Researcher: The target is a zinc-finger domain-containing protein from a Betaproteobacteria bacterium, possibly just one domain of it. Its site is a largely hydrophobic surface of helices and loops, edged by a short strand.

Target sequence: MSRTPCTAPVPFAALLDYWLGDLDAAREEAIERHLFGCGECCADLERIAELAGGIRALLRRGEIAAAVTPAFVEALRDSGLRLREYGVPCNGSVHCTVAPDDDLLVARLQAPLAGVERLDLVTFEPGEEAPQRLTDIPFSAATGEVVLVPRVDRIRALGESTATMRLVAVEGGGERVLGEYRFLHTP

Starting 68-residue minibinder: MELRAELVVSEDGSGIINSIYDGDDLVAEIFYDPETQLLKARFINPDDDEKKETDILDDVLVKDARRR

The predicted pose of the binder on its target:
């Protein structure tokens, strides 16, 4: 019997920090010393690595959605993912498609965002009768942009269609439409 | 590990959360952090619900974070 049951397991958060490389050298060495003699913590670390790999696979399949800012797009460009970006002028339209080797899509909506306190997004999806509303989305007033990452897996399932998005500024109990955006999709 | 993502309804309008499941277990959440302006991952230990947030999208995609 080469190992005993662990009586002082490395906490989950510490194992995650170790796997990410976010520990100072003394903590890293202490955890490595523990891992050498503990099969249970080694299995826990392996599970963390498998979870991280699963998350990467989700991203590459386009199975996440987000409303973000230009700073996030810079991080994505550094990640090695294949990005297809669409810039849409205020009240404009764009022809769009998804290539087989695209990992993620990025939609950049241009709008007059100076002084806006709260911004909502209203989406009109193909084939749906009711719009959907996301409240209090992030935006870049400095660049006048809203950045969206849609579910690419769902877009791949669409036929020729048009999706419409509307940006709505919410002010003192009232609303003001800042722009509408049309995505003319070809499969 | 084969994971599934579901978009979570934001009750207070605070943004989109992607809830990440392994079977019936919630194992992570991916969400936008306005302070860092990045998507973050919150890893969740299904055994005791211990949670840890990180800027995992960049680090997960790199894999060898100790290069730094």
């Amino acid at each position: 019997m080469s190992r005993t049951p662990c009586t002082a397991p490395v906490p989950f958060a510490a194992l995650l920090d170790y796997w990410l490389g976010d520990l100072d050298a003394a903590r890293e060495e202490a955890i490595e010393r523990h891992l050498f003699g503990c099969g249970e913590c080694c299995a826990d670390l392996e599970r963390i690595a498998e979870l991280a790999g699963g998350i990467r696979a989700l991203l590459r399949r386009g199975e996440i959605a987000a409303a973000v800012t230009p700073a996030f797009v810079e991080a994505l460009r550094d990640s090695g993912l294949r990005l297809r970006e669409y810039g849409v002028p205020c009240n404009g339209s764009v022809h769009c498609t998804v290539a087989p080797d695209d990992d993620l899509l990025v939609a950049r909506l241009q709008a007059p965002l100076a002084g806006v306190e709260r911004l909502d997004l209203v989406t009109f999806e193909p084939g749906e009768e009711a719009p959907q509303r996301l409240t209090d989305i992030p935006f870049s007033a400095a660049t006048g942009e809203v950045v969206l990452v849609p579910r690419v897996d769902r877009i791949r399932a669409l036929g020729e269609s048009t999706a419409t998005m509307r940006l709505v500024a919410v002010e003192g109990g009232g609303e003001r439409v800042l722009g509408e955006y049309r995505f003319l999709h070809t499969p | 590990m084969e994971l599934r993502a579901e978009l979570v309804v934001s009750e207070d309008g605070s943004g989109i959360i992607n809830s990440i499941y392994d079977g019936d277990d919630l194992v992570a959440e991916i969400f936008y952090d306005p302070e860092t302006q990045l998507l973050k991952a919150r890893f969740i230990n299904p055994d005791d619900d211990e949670k840890k947030e990180t800027d995992i999208l960049d680090d997960v995609l790199v894999k060898d974070a100790r290069r730094r």

Modeller: Every structure and binding outcome here is a prediction, with no measurement behind it. Edited residues are the binder's, and their partners are the target's. Each step is compared with the reference, the best design so far.

Researcher: Is binding predicted to be better after Y32F, I56L and R66K, or not? Y32, in strand 3, touches V68, T69 and P138. Helix residue I56 has no steady partner. Loop residue R66 bonds to Y18's backbone and pairs with E28.

Modeller: Better, yes, and this becomes the reference. F32 keeps only P138 and K66 loses both partners, but L56 reaches L59 and F72. That hydrophobic packing may outweigh the losses, though no edit is isolated.

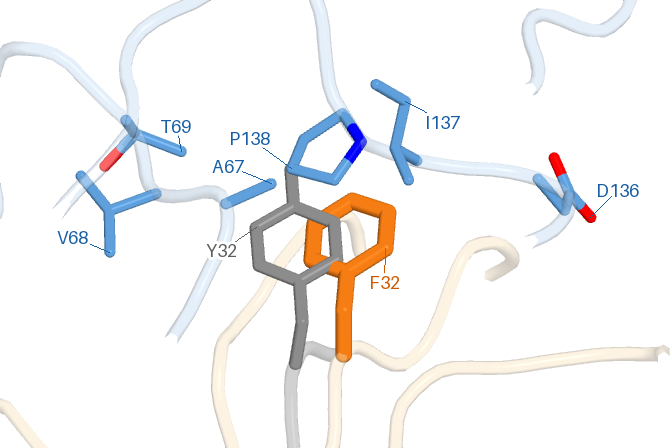
Y32F near target V68, T69 and P138, with the old side chain gray, the new one orange and target residues blue. Here and below, any dashes link polar atoms that lie close in one sampled model; some don't hold up in repeat predictions, and the text doesn't count them.

Researcher: Would I regret ordering S10D, N18A and P34K? Loop residue S10 has no steady contact, N18 in strand 2 touches I64 and bonds to A65's backbone, and loop residue P34 rests on D136.

Modeller: Probably; predicted binding gets far worse. D10's backbone bonds to T135 and K34 pairs with D136, but A18 only grazes I64. Losing asparagine's hydrogen bond is a plausible cause.

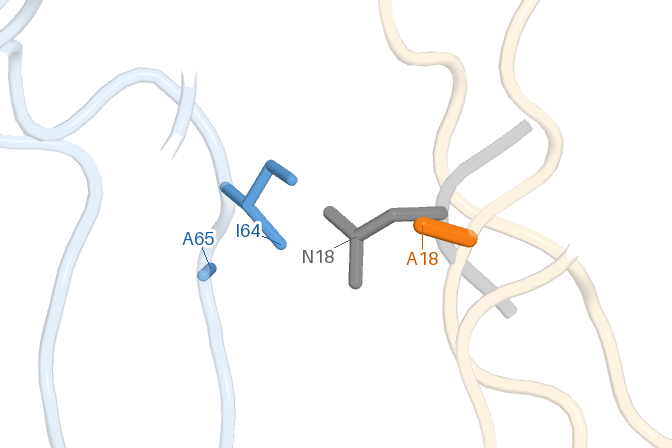
N18A beside target I64 and A65.

Researcher: Gain, loss or no change from N18V, I44S and K52W? Besides N18's contacts, I44 in strand 4 brushes F12, and K52 in strand 5 lies on A13 and L16, pairing with D17.

Modeller: A large predicted loss. V18 keeps I64, S44 has no steady contact, and W52 covers F12 and A13. The A65 bond and D17 salt bridge vanish, and hydrophobic contact apparently cannot replace them.

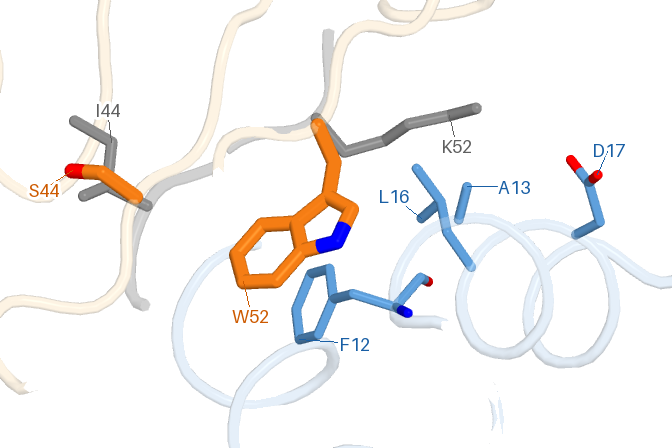
K52W and I44S with target F12, A13, L16 and D17.

Researcher: Is modelled binding enhanced by V27I, I30K and E50K? In strand 3, V27 touches L51 and I30 touches I64. E50, in strand 5, rests on F12 and bonds to the F12 and A13 backbone.

Modeller: No, greatly diminished. No reliable pose emerges, so new contacts are unknown. Lysine cannot accept backbone hydrogen bonds as glutamate does, and may suit I64 poorly.

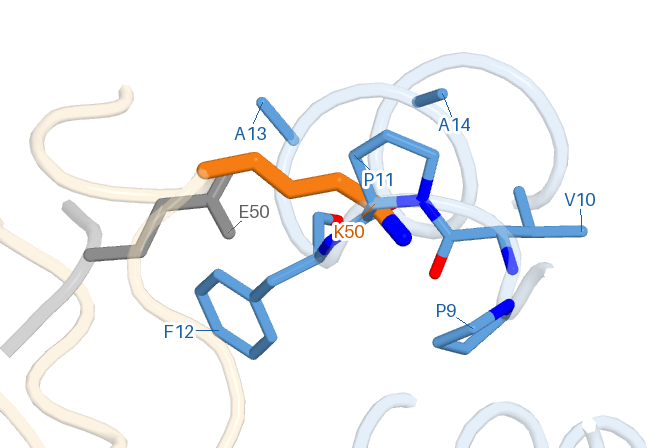
E50K near target F12 and A13, with the variant laid onto the earlier pose.

Researcher: Is binding better after L3K, E50D and L61I? In loops, L3 covers L51, G54, I55 and L58, while L61 touches F72 and L76. E50 has its backbone bonds.

Modeller: No, it's predicted to be worse. K3 keeps only L51, I61 moves to R56 and L59, and D50 touches F12 without the bonds. Aspartate may be too short, and lysine too polar for that helix face.

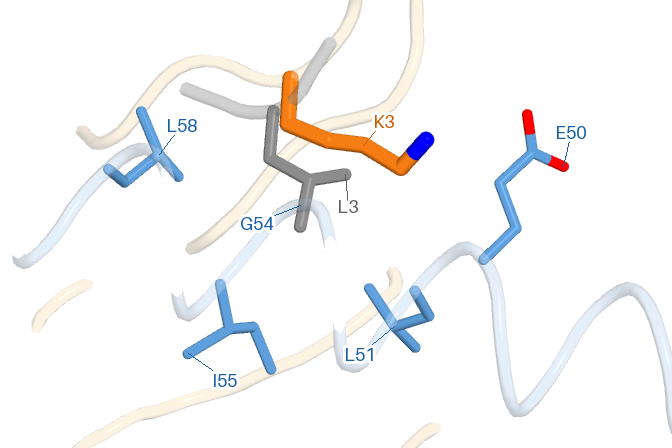
L3K beside target L51, G54, I55 and L58.

Researcher: Would I regret F43W, L61A and R68Y? F43, in strand 4, nestles among F12, L16, L51, A52 and I55. L61 touches F72 and L76, and terminal R68 skims Y18 and W19.

Modeller: Probably; computed binding gets worse. W43 keeps the same partners, Y68 has no steady one, and A61 merely grazes L59 and S79. Lost leucine packing could explain it, though tryptophan may also fit less well.

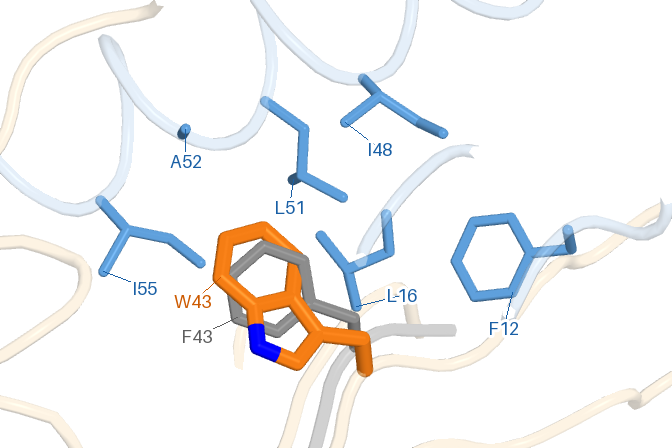
F43W among target F12, L16, L51, A52 and I55.

Researcher: Gain, loss or no change from I16V, L56E and D64Q? Loop residue I16 touches L134 and I137, L56 touches L59 and F72, and loop residue D64 pairs with R56.

Modeller: A large loss, as modelled. V16 keeps only L134, E56 has no steady contact, and Q64 loses the salt bridge. A carboxylate probably suits L56's hydrophobic spot badly.

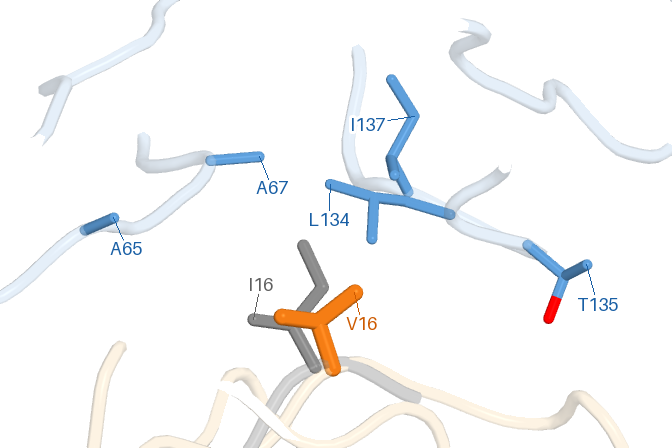
I16V near target L134 and I137.

Researcher: Do A5L, I16K and L57A enhance binding? A5, in strand 1, bonds to R151 through its backbone. I16 touches L134 and I137, and helix residue L57 touches F72 and A75.

Modeller: No, the prediction is diminished binding. L5 meets I64 without the R151 bond, K16 bonds to Q132, and A57 keeps only F72. The new contacts seem not to repay those surrendered.

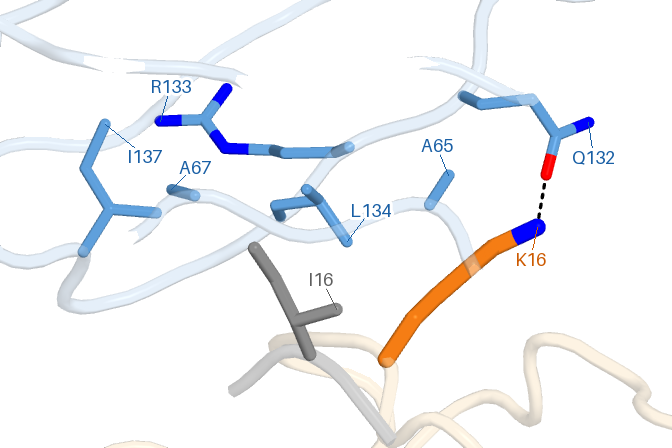
I16K near target Q132, L134 and I137.

Researcher: Is binding better after the all-hydrophobic I16L, F43L and L57M? The old residues occupy the L134 patch, the F12 pocket and the F72 patch, respectively.

Modeller: No, it's computed to be worse. L16 in the binder meets A66 and L134, and M57 meets F72 and L76. L43 loses A52 and I55, suggesting leucine underfills that pocket.

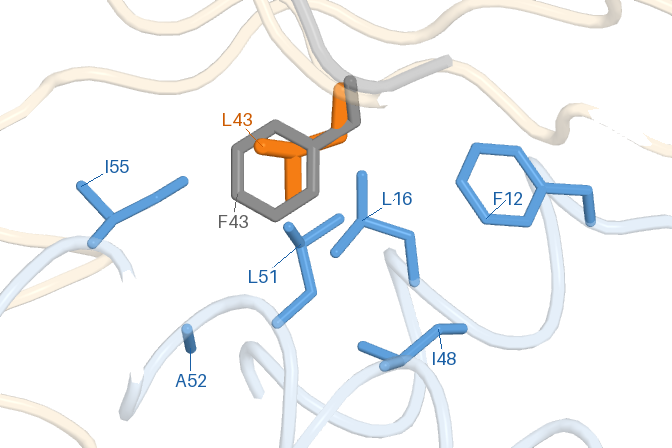
F43L among target F12, L16, L51, A52 and I55.

Researcher: Would I regret S14D, F32Y and D59H? Loop residue S14 bonds to T135 through its backbone, and F32 touches P138. Helix residue D59 rests on L20, near the like-charged D22.

Modeller: Probably; expected binding gets worse. D14 loses its bond, Y32 moves to T69, and H59 keeps L20. The binder's L56 and L61 also lose contacts, perhaps outweighing any relief of repulsion.

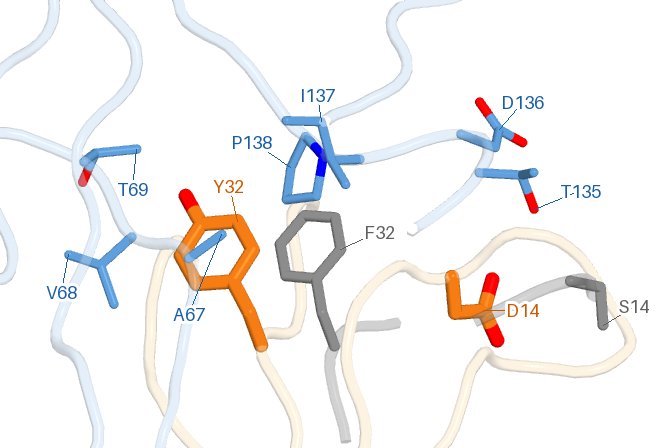
F32Y and S14D near target T69, T135 and P138.

Researcher: Gain, loss or no change from F32Y, E50D and L56A? F32 touches P138, E50 holds the F12 and A13 backbone, and L56 touches L59 and F72.

Modeller: A predicted loss, with a shifted pose. Y32 reaches V68, T69 and P138, but D50 detaches and A56 only brushes L20. Both shortened side chains probably give up anchoring.

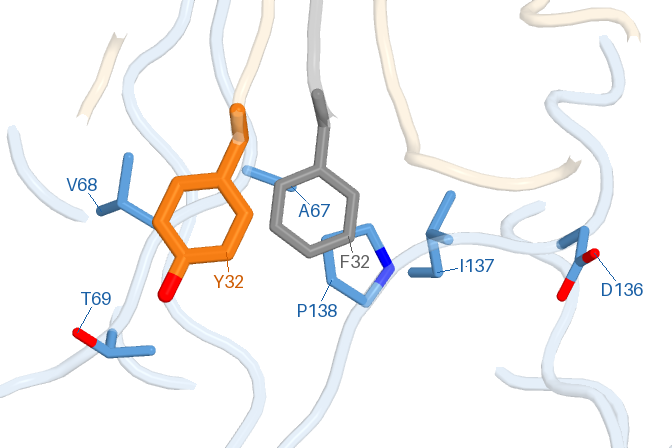
F32Y beside target V68, T69 and P138.

Researcher: Do V27I, A28G and L61M enhance binding? V27 touches L51, its strand neighbour A28 grazes L51 and I55, and L61 touches F72 and L76.

Modeller: No, modelled binding is diminished. I27 keeps L51, G28 has no steady contact, and M61 turns to R56 and L59. Leaving the F72 patch may cost something, and glycine can loosen a strand.

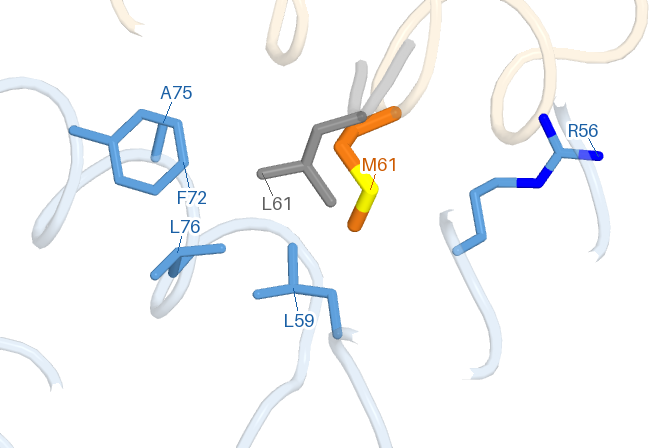
L61M with target R56, L59, F72 and L76.

Researcher: Is binding better after A5W, K63M and R68T? A5 bonds to R151. Loop residue K63 lies on L20, bonds to its backbone and pairs with D22. R68 skims Y18 and W19.

Modeller: No, it's predicted to be far worse. The pose shifts, W5 meets G54, and neither M63 nor T68 holds a partner. Methionine cannot supply lysine's polar bonds, and tryptophan's bulk may displace the binder.

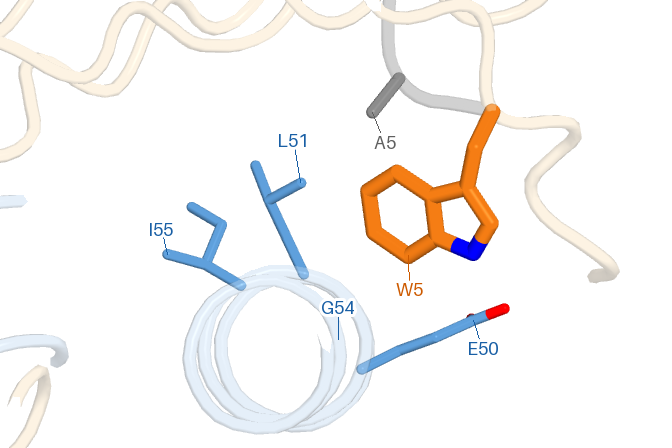
A5W near target G54 and I55, with the old binder laid onto the new pose.

Researcher: Would I regret I44E, E50R and L61E? I44 brushes F12, E50 holds the F12 and A13 backbone, and L61 touches F72 and L76.

Modeller: Probably; computed binding gets worse and the pose moves. E44 still brushes F12, but R50 and E61 detach. Arginine presumably fails as a hydrogen-bond acceptor, and glutamate as a hydrophobic partner.

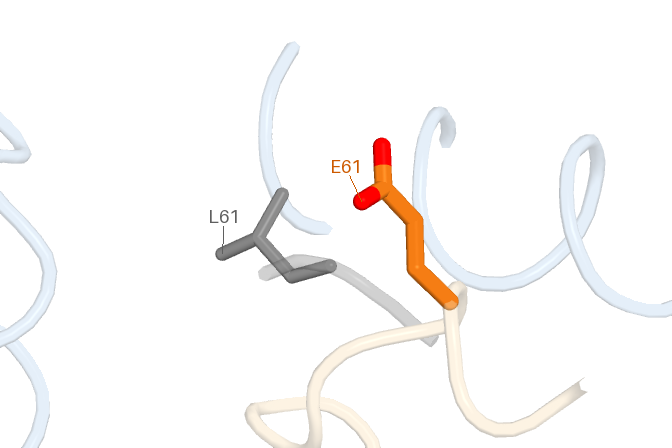
L61E, with the old binder laid onto the new pose and no target residue close enough to draw.

Researcher: Gain, loss or no change from E50D, L56T and L57I? E50 has its backbone bonds, and both leucines touch F72, with L56 also on L59 and L57 on A75.

Modeller: A large predicted loss. D50 touches F12 without bonding, T56 detaches, and I57 keeps only F72. Beta-branched residues may also suit this helix less well than leucine.

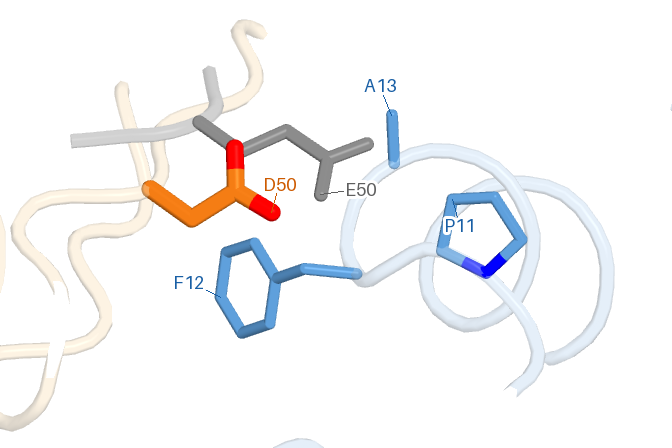
E50D beside target P11, F12 and A13.

Researcher: Do S14R, E50W and R68V enhance binding? S14 bonds to T135, E50 to F12 and A13, and R68 skims Y18 and W19.

Modeller: No, expected binding is diminished. R14 only grazes T135 and V68 in the binder has no steady partner. W50 covers F12 and A13, but packing apparently cannot replace the hydrogen bonds.

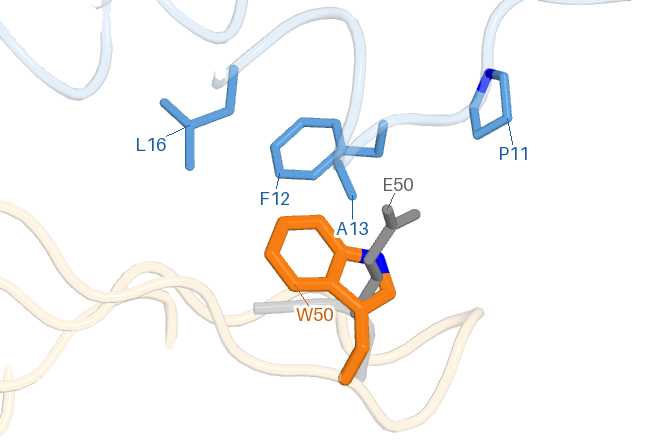
E50W near target F12, A13 and L16.

Researcher: Is binding better after S14D, E50D and L57K? S14 and E50 have those same bonds, and L57 touches F72 and A75.

Modeller: No, it's modelled as far worse. D14 only grazes T135 and D50 detaches. K57 pairs with D22, but both it and the binder's L56 leave F72, probably a poor trade.

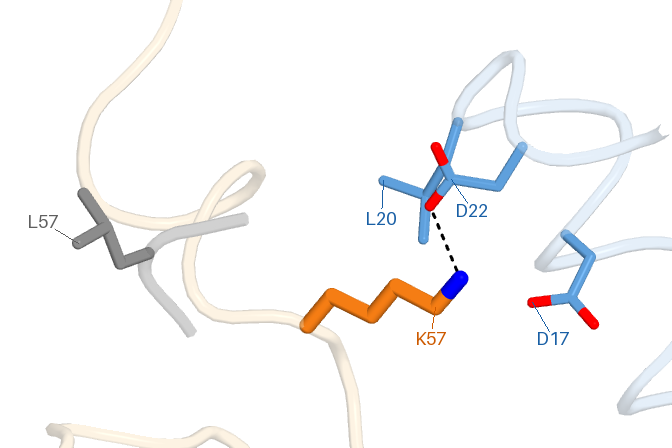
L57K near target D17, L20 and D22, with the old binder laid onto the new pose.

Researcher: Would I regret P34K, D59V and V62P? P34 rests on D136, D59 lies on L20 near D22, and loop residue V62 skims A75.

Modeller: No, predicted binding improves, making this the reference. K34 adds a salt bridge to D136, V59 nestles against A52 and I55, and P62 has no steady contact. Replacing a repelled charge with hydrophobic packing plausibly helps. P34K also appeared in a losing variant, and no edit can take sole credit.

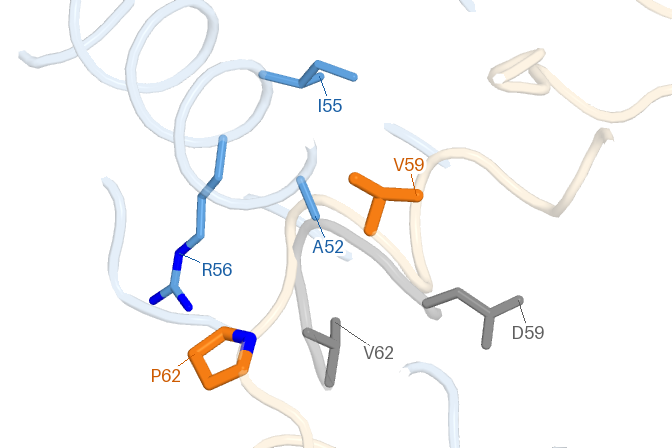
D59V and V62P with target A52, I55 and R56, the old binder laid onto the new pose.

Researcher: Which design is best overall?

Modeller: That one, carrying Y32F, P34K, I56L, D59V, V62P and R66K. It is predicted to bind far better than the start, with a confidently modelled interface.

Final sequence: MELRAELVVSEDGSGIINSIYDGDDLVAEIFFDKETQLLKARFINPDDDEKKETDLLDVVLPKDAKRR

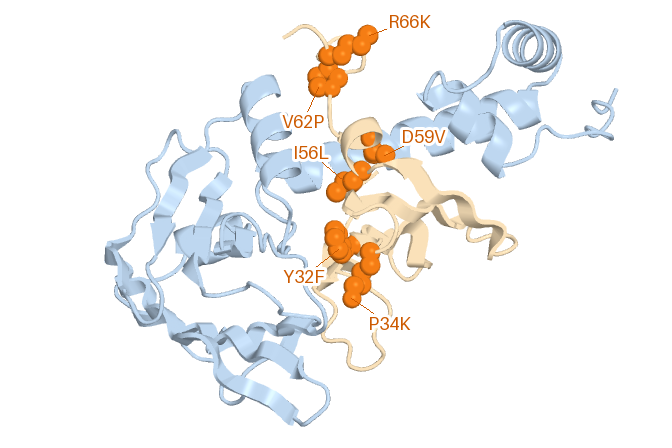
The final complex, target pale blue and binder pale orange, with side chains that differ from the start as orange spheres.

Researcher: What does this target want from a binder?

Modeller: The predictions favor a hydrophobic centre: binder F43 in the pocket by target F12 and I55, L3 along L51 to L58, V59 against A52 and I55, and leucines at 56, 57 and 61 around F72 and A75.

At the rim, they favor binder E50 and N18 bonding to the backbones of A13 and A65, K52 and K34 pairing with D17 and D136, and K63 bonding to the backbone of W19 and L20.

They disfavor charging or shrinking the hydrophobic anchors, shortening or reversing the charge of binder E50, and trading rim bonds for bulk. Since edits always come in groups, each single-position preference remains an inference.